Substitutions in a nanobody designed against a bacterial Trm112 family protein

The target was a bacterial Trm112 family protein, or possibly one domain of it. Its site combined hydrophobic helix and loop residues with several charged ones, mostly acidic. All structures and outcomes were computed, not measured.

Target sequence: MGNQAPISEDLLNILRCPVGVHDKTKGDDPGRLRLVNNLWLVCDDSGYKYPIRDGIPVLLPEEGQKWKDVPESELPSVLPPESN

Starting nanobody: QWQLVESGGGLVQAGGSLRLSCTASGFTISNALIGWYRQTAGNEREWVAFINEYGRTAYADSVKGRFTISRDNAKNTVYLQMNSLKPEDTAVYYCAAFDLYSRRAERYWGQGTPVTVSS

Predicted complex (target, then binder):
């Protein structure tokens, strides 16, 4: 699979945070996601952060809330095992 | 269980058009990120066009302006309208869907539909 990012920027641009997307106080297009360290999608509108496993984002609200209070600079560089 | 069935591939001359269809079962397409990859011999699959659950679309640079993805929720079907086809578009086209709301992070593929663009 080479050294490419797990999703393309164009595909990233159509994904939305399942929590942030509903927050109309954040502008016309809330819930945008940023790719961080090729492993995380970060929603600045909600503070939720989602891992990318095997090239597929895990956009579960409970997963995003788990990481909400972890600063972006402290996100793991290796994903923890699933369900832990 | 999620299943995807493609149709519409074939042989077409350069400059021509084809419309691919992908009918889904086991899930509602408006709840998924669904679209198309393609694969040429000896290469990895590359994404082509996707539509998300909110109706947002994305296209690979190589197909922008020539291909259009759309969906028909009543038929649970996604379409890829391919215009101005080039020999470089020759590939097996795969419908793909992503389950983004599961810890399994699964990707589902159709069987593929071959497209050949002759010069």
């Amino acid at each position: 699979m080479g050294n490419q990012a797990p999703i393309s920027e164009d595909l990233l641009n159509i994904l939305r945070c399942p929590v942030g997307v509903h927050d109309k106080t954040k502008g016309d297009d809330p819930g945008r996601l940023r790719l961080v360290n090729n492993l995380w999608l970060v929603c600045d509108d909600s503070g939720y952060k989602y891992p990318i496993r095997d090239g597929i984002p895990v956009l579960l609200p409970e997963e995003g809330q788990k990481w909400k209070d972890v600063p972006e600079s402290e996100l793991p560089s290796v994903l923890p095992p699933e369900s832990n | 269980q999620w299943q995807l069935v493609e149709s519409g591939g074939g042989l077409v001359q350069a400059g021509g058009s084809l419309r691919l269809s992908c009918t889904a079962s086991g899930f509602t397409i408006s709840n998924a990120l669904i679209g198309w990859y393609r694969q040429t011999a000896g290469n990895e699959r590359e994404w082509v066009a996707f539509i998300n659950e909110y109706g947002r679309t994305a296209y690979a640079d190589s197909v922008k302006g020539r291909f259009t993805i759309s969906r028909d929720n009543a038929k649970n079907t996604v379409y890829l309208q391919m215009n101005s086809l080039k020999p470089e578009d020759t590939a097996v086209y795969y419908c793909a869907a992503f389950d983004l709301y599961s810890r399994r992070a699964e990707r589902y593929w159709g069987q593929g539909t071959p497209v050949t663009v002759s010069s």

Numbering is sequential along each chain, and residues are the binder's unless marked as the target's. Initially, L33, W47 and CDR2 lay around target L11 and I14, while CDR3 covered target I56, P57, L59 and L60. Each variant was made from and compared with the best design so far, called the parent.

For this binder, R56->M, D99->Y and R103->N together were predicted to hinder binding. R56 had formed a salt bridge with target D29, and R103 with target E63 and E82, while D99 only grazed target I56. The variant could not be placed reliably. Losing both positive charges plausibly mattered, though no substitution was isolated.

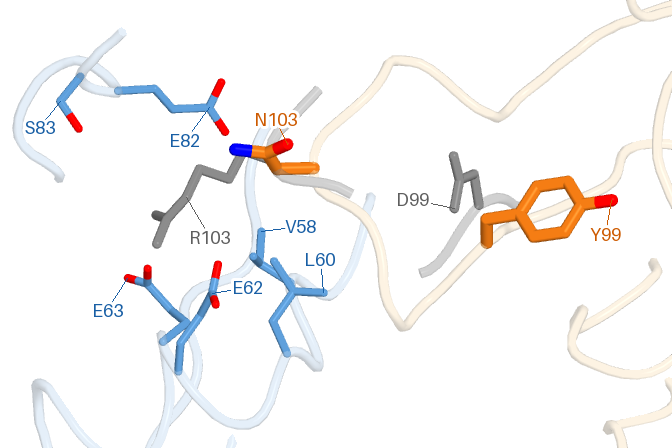
R103->N and D99->Y, with old side chains gray, new ones orange, and target V58, L60, E62, E63, E82 and S83 blue. Dashes in these pictures mark polar contacts in a single prediction; a bond that most other predictions lack is treated as absent in the text.

Against the target, Y101->H made for a far worse predicted binder. Y101 had rested against target L59, which a smaller, more polar ring might cover less well, but no dependable model of the complex emerged to show this.

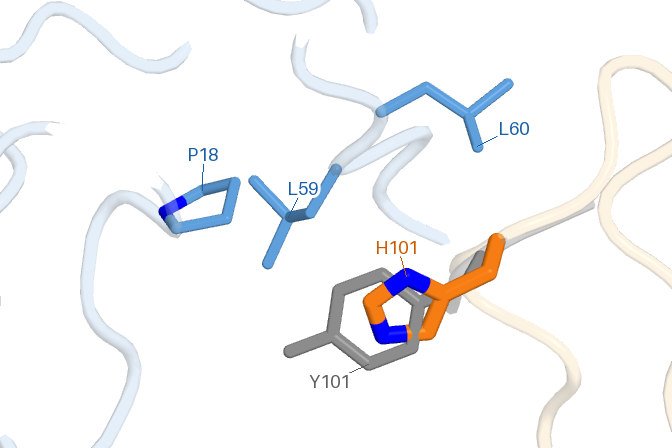
Y101->H beside target P18, L59 and L60.

With A105->G, the nanobody was expected to bind worse. A105 had contacted target I56, and the variant's placement was uncertain. Glycine removes the methyl group and loosens the backbone, either of which could have contributed.

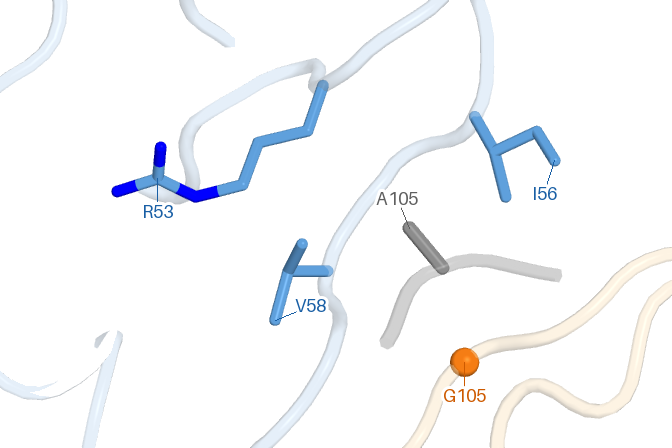
A105->G overlaid on the parent's pose, with target R53, I56 and V58.

For N52->S, Y101->H and E106->R, predicted binding improved, and this variant became the parent. S52 still touched target I14 but lacked asparagine's hydrogen bond to its backbone. H101 only brushed target L59 and L60, and residue 106 remained marginal to target I56. F50 gained contact with target I14, while L33 and W47 lost contacts. These changes did not explain the gain, but histidine's poor showing alone suggested that its effect depended on the accompanying substitutions.

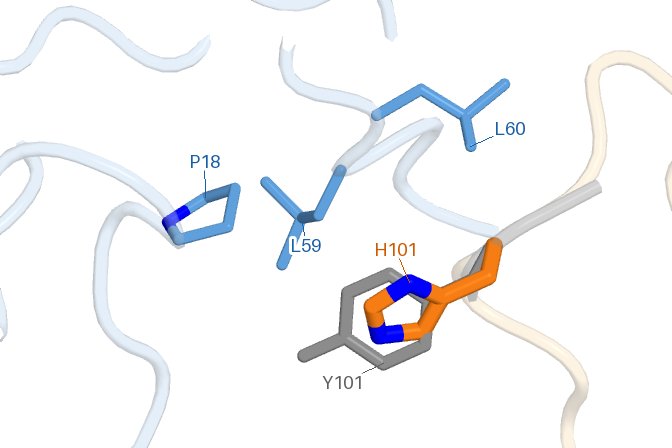
Y101->H with target P18, L59 and L60.

Y54->F was predicted to help binding and was carried forward. The ring kept target R16 and V21 and added target P18, while H101 settled against target L60. Without its hydroxyl, the ring probably suited the nonpolar proline and valine better.

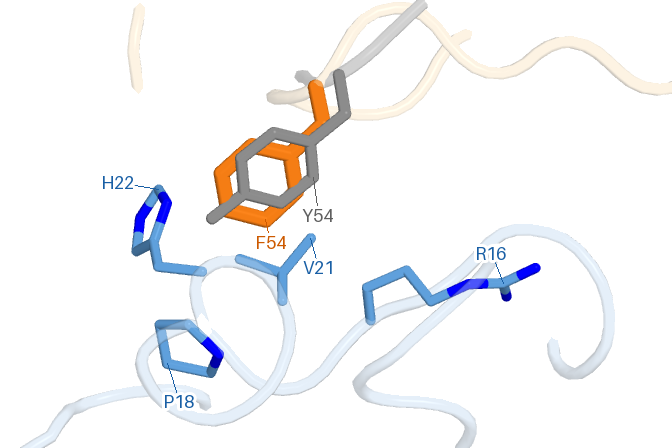
Y54->F beside target R16, P18, V21 and H22.

F54->Y, H101->Y and A105->G made for a much poorer modelled binder. Y54 retained only target V21, Y101 exchanged target L60 for target P18 and L59, and G105 scarcely reached target I56. S52 and A58 also lost target I14, and F98 lost target I56, suggesting a broadly loosened interface.

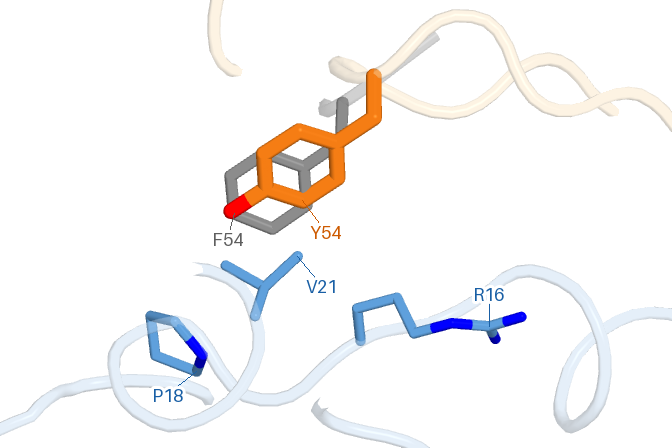
F54->Y beside target R16, P18 and V21.

As for S30->I, the nanobody was predicted to bind better, and the substitution was kept. Neither serine nor isoleucine at this CDR1 position touched the target consistently, so the contacts offered no explanation.

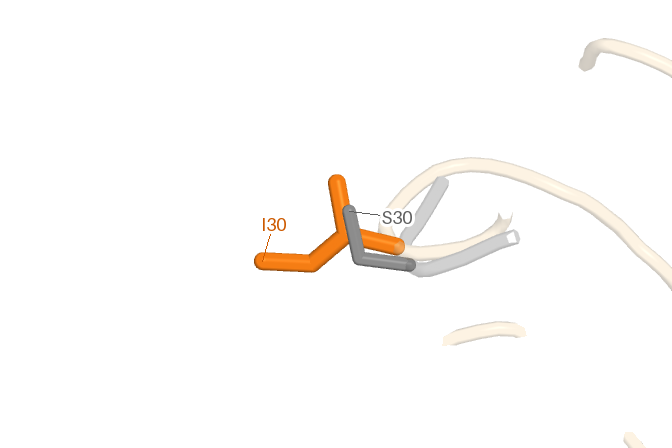
S30->I, with no target residue near enough to draw.

With S52->D, F54->Y and R107->E, computed binding deteriorated sharply, and no reliable complex emerged. In the parent, S52 touched target I14, F54 covered target R16, P18 and V21, and R107 made a salt bridge and a backbone hydrogen bond to target D54. The new carboxylates might have been unwelcome beside that isoleucine and aspartate, although their effects were not separated from the tyrosine's.

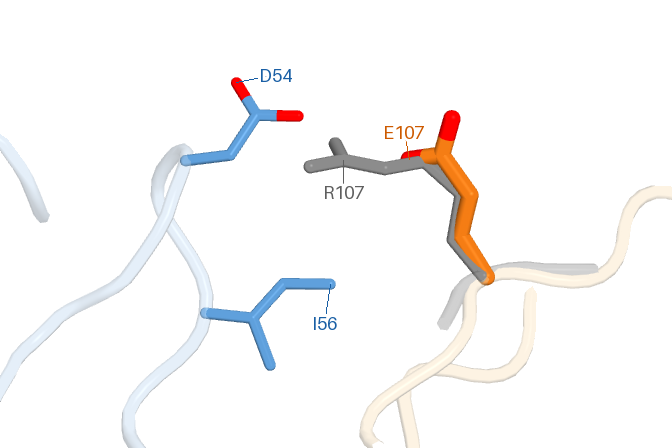
R107->E overlaid on the parent's pose, with target D54 and I56.

In CDR3, S102->Y, R103->Q and R104->Q were predicted to hinder binding. Y102 hardly touched target V58. Q103 lost the salt bridge to target E63 but hydrogen-bonded to target S83, and Q104 reached target E82. These neutral contacts apparently did not offset the losses, which included F54 against target P18 and H101 against target L60.

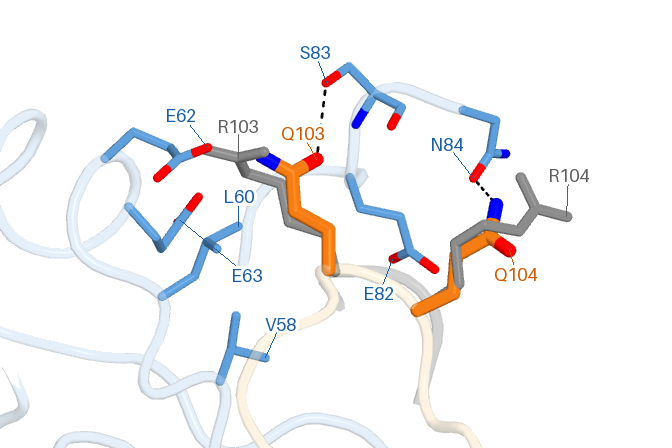
R103->Q and R104->Q near target L60, E63, E82, S83 and N84.

R103->G alone made for a far worse predicted binder. Arginine had lain against target L60 and E82 and paired with target E63, whereas glycine made only glancing contacts. R107 also lost its salt bridge to target D54. Both the reach and the charge of arginine probably served this acidic patch.

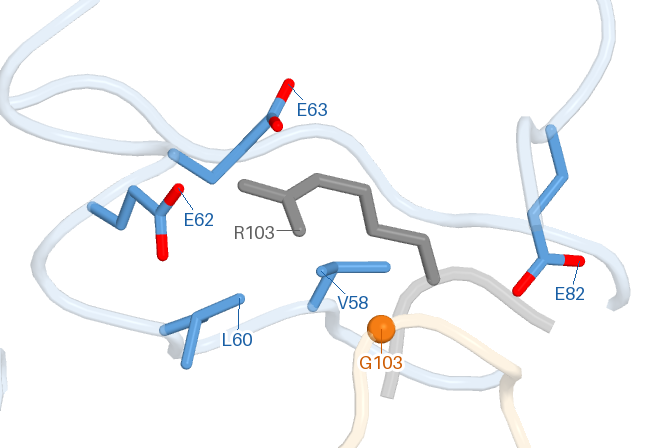
R103->G with target V58, L60, E62, E63 and E82.

With A105->I, the nanobody was expected to bind much more weakly. Isoleucine pressed against target R53 and I56, which alanine only skimmed in this parent, but L100, H101 and R103 lost target P57, L60 and E82, respectively. The branched side chain may have displaced the rest of CDR3.

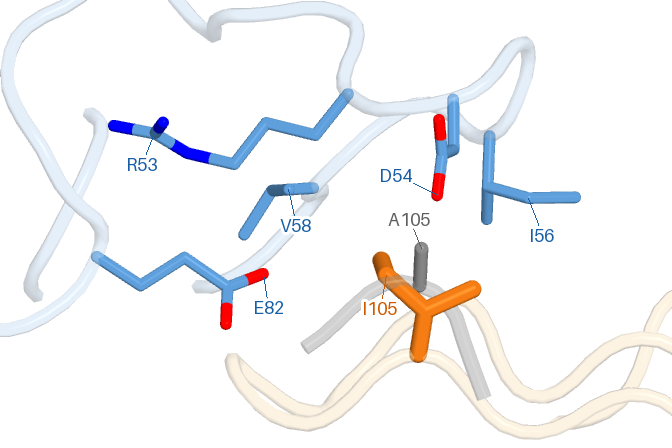
A105->I with target R53, D54, I56, V58 and E82.

For S102->M, modelled binding deteriorated greatly. Like serine, methionine merely grazed target V58. R103 gained a salt bridge to target E62 and A105 met target I56, but F98, L100 and H101 lost hydrophobic contacts. A small residue here may support the loop's shape.

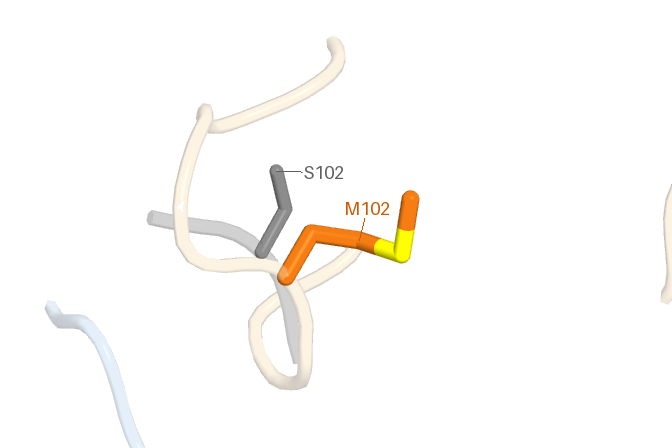
S102->M, with no target residue within drawing distance.

R107->N was predicted to hinder binding severely. The shorter, neutral asparagine lost both the salt bridge and the hydrogen bond to target D54, and scarcely reached target I56. New contacts from R104 and A105 apparently could not compensate.

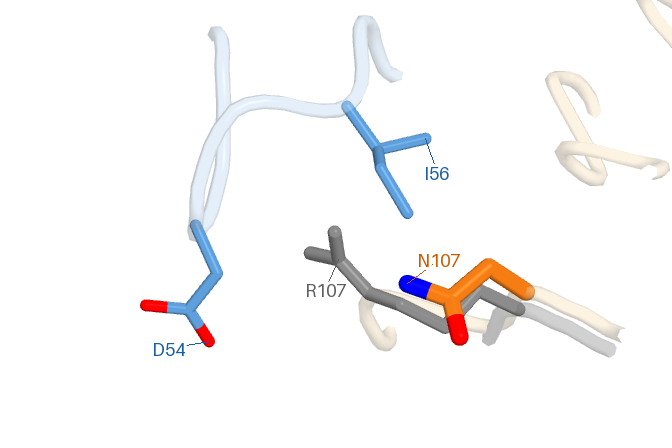
R107->N beside target D54 and I56.

L33->D made for a much worse computed binder, with no trustworthy placement. In the parent, this CDR1 leucine rested on target L11. Burying a charge against such a hydrophobic surface would probably be costly.

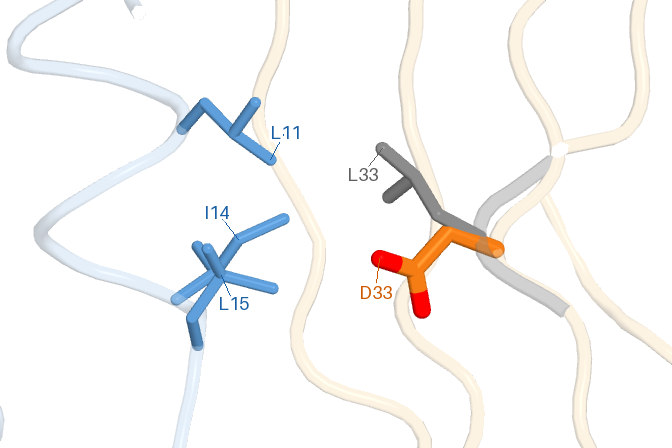
L33->D overlaid on the parent's pose, with target L11, I14 and L15.

As for F50->S, L100->M and H101->W, predicted binding ended up far worse, and the complex could not be modelled reliably. F50 had covered target L11, L100 target P57 and L59, and H101 target L60. Both L100 and H101 had also hydrogen-bonded to the backbone of target L59. Two hydrophobic patches were altered at once, leaving the cause unresolved.

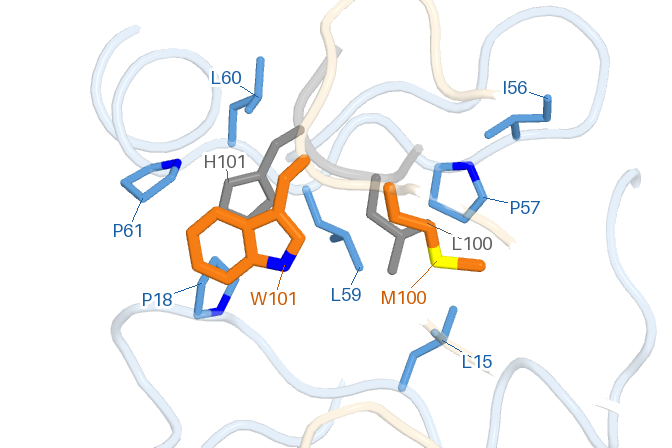
L100->M and H101->W near target L15, P18, P57, L59 and L60.

With A58->Y, D99->Y and R103->N, expected binding fell steeply, again without a dependable structure. A58 had fitted against target D10 and I14, where tyrosine might be too large, and D99 had been peripheral. Removing the R103 salt bridge to target E63 was another plausible cost.

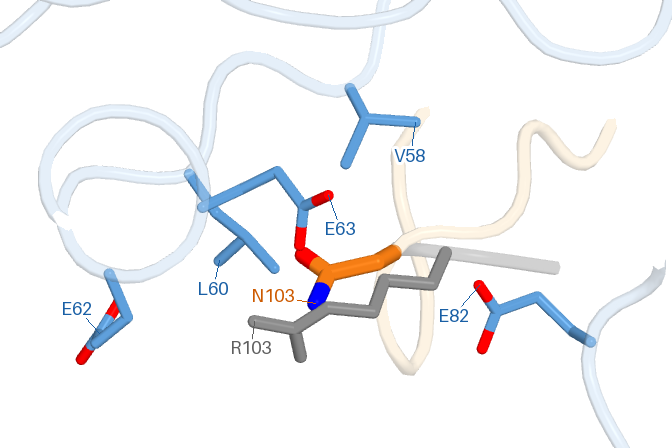
R103->N overlaid on the parent's pose, with target L60, E62, E63 and E82.

For this binder, L33->M was predicted to hinder binding greatly. Methionine kept the contact with target L11, and only the contact of F54 with target P18 disappeared. Leucine's branched shape may have mattered, but the contacts did not account for so large an effect.

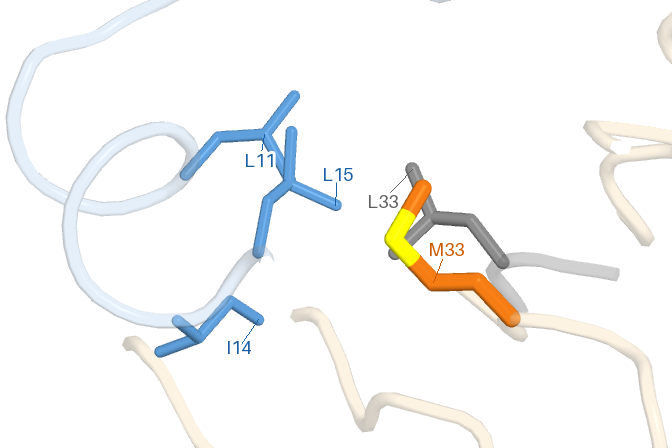
L33->M beside target L11, I14 and L15.

L100->F made for a far poorer predicted binder. Phenylalanine preserved leucine's contacts, including the backbone hydrogen bond with target L59, and added target L11, L15 and I56. Although F50 and H101 also gained contacts, F54 lost target P18 and A58 lost target D10 and I14. The larger ring may have shifted CDR2 out of position.

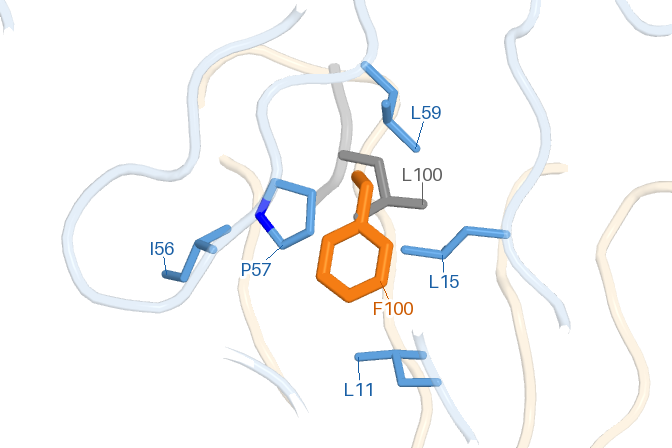
L100->F with target L11, L15, I56, P57 and L59.

The best design carried S30->I, N52->S, Y54->F, Y101->H and E106->R. Its interface was modelled with confidence, and it was predicted to bind far better than the starting nanobody.

Final nanobody: QWQLVESGGGLVQAGGSLRLSCTASGFTIINALIGWYRQTAGNEREWVAFISEFGRTAYADSVKGRFTISRDNAKNTVYLQMNSLKPEDTAVYYCAAFDLHSRRARRYWGQGTPVTVSS

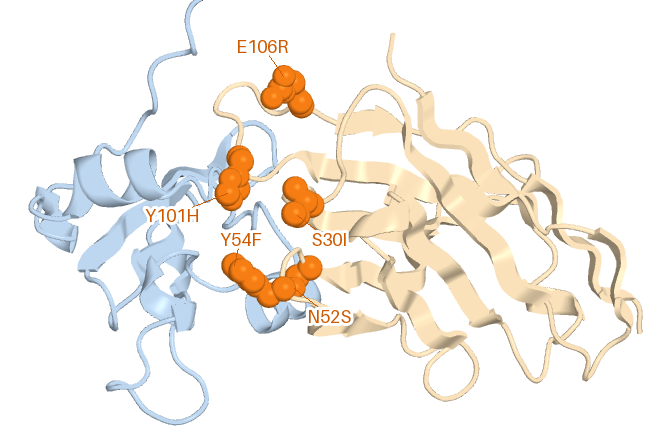
The final complex, with the target pale blue, the binder pale orange, and side chains differing from the start as orange spheres.

Overall, the predictions favored closely fitted hydrophobic side chains flanked by arginines. L33 and F50 covered target L11, small residues at 52 and 58 met target I14, and phenylalanine was preferred to tyrosine at 54, against target P18 and V21. In CDR3, F98, L100 and H101 lay along target I56 to L60, with hydrogen bonds to the backbone of target L59. R103 and R107 paired with target E63 and D54, and single substitutions supported arginine at both. R56 paired with target D29 but was never changed alone. Isoleucine was favored at 30 without steady contact, and histidine at 101 entered successfully only alongside S52 and R106.

The predictions disfavored removing the salt-bridging arginines, placing aspartate or even methionine at 33, enlarging residues 100 or 102, and making A105 either smaller or bulkier. Extra local contact was not enough when contacts elsewhere were lost.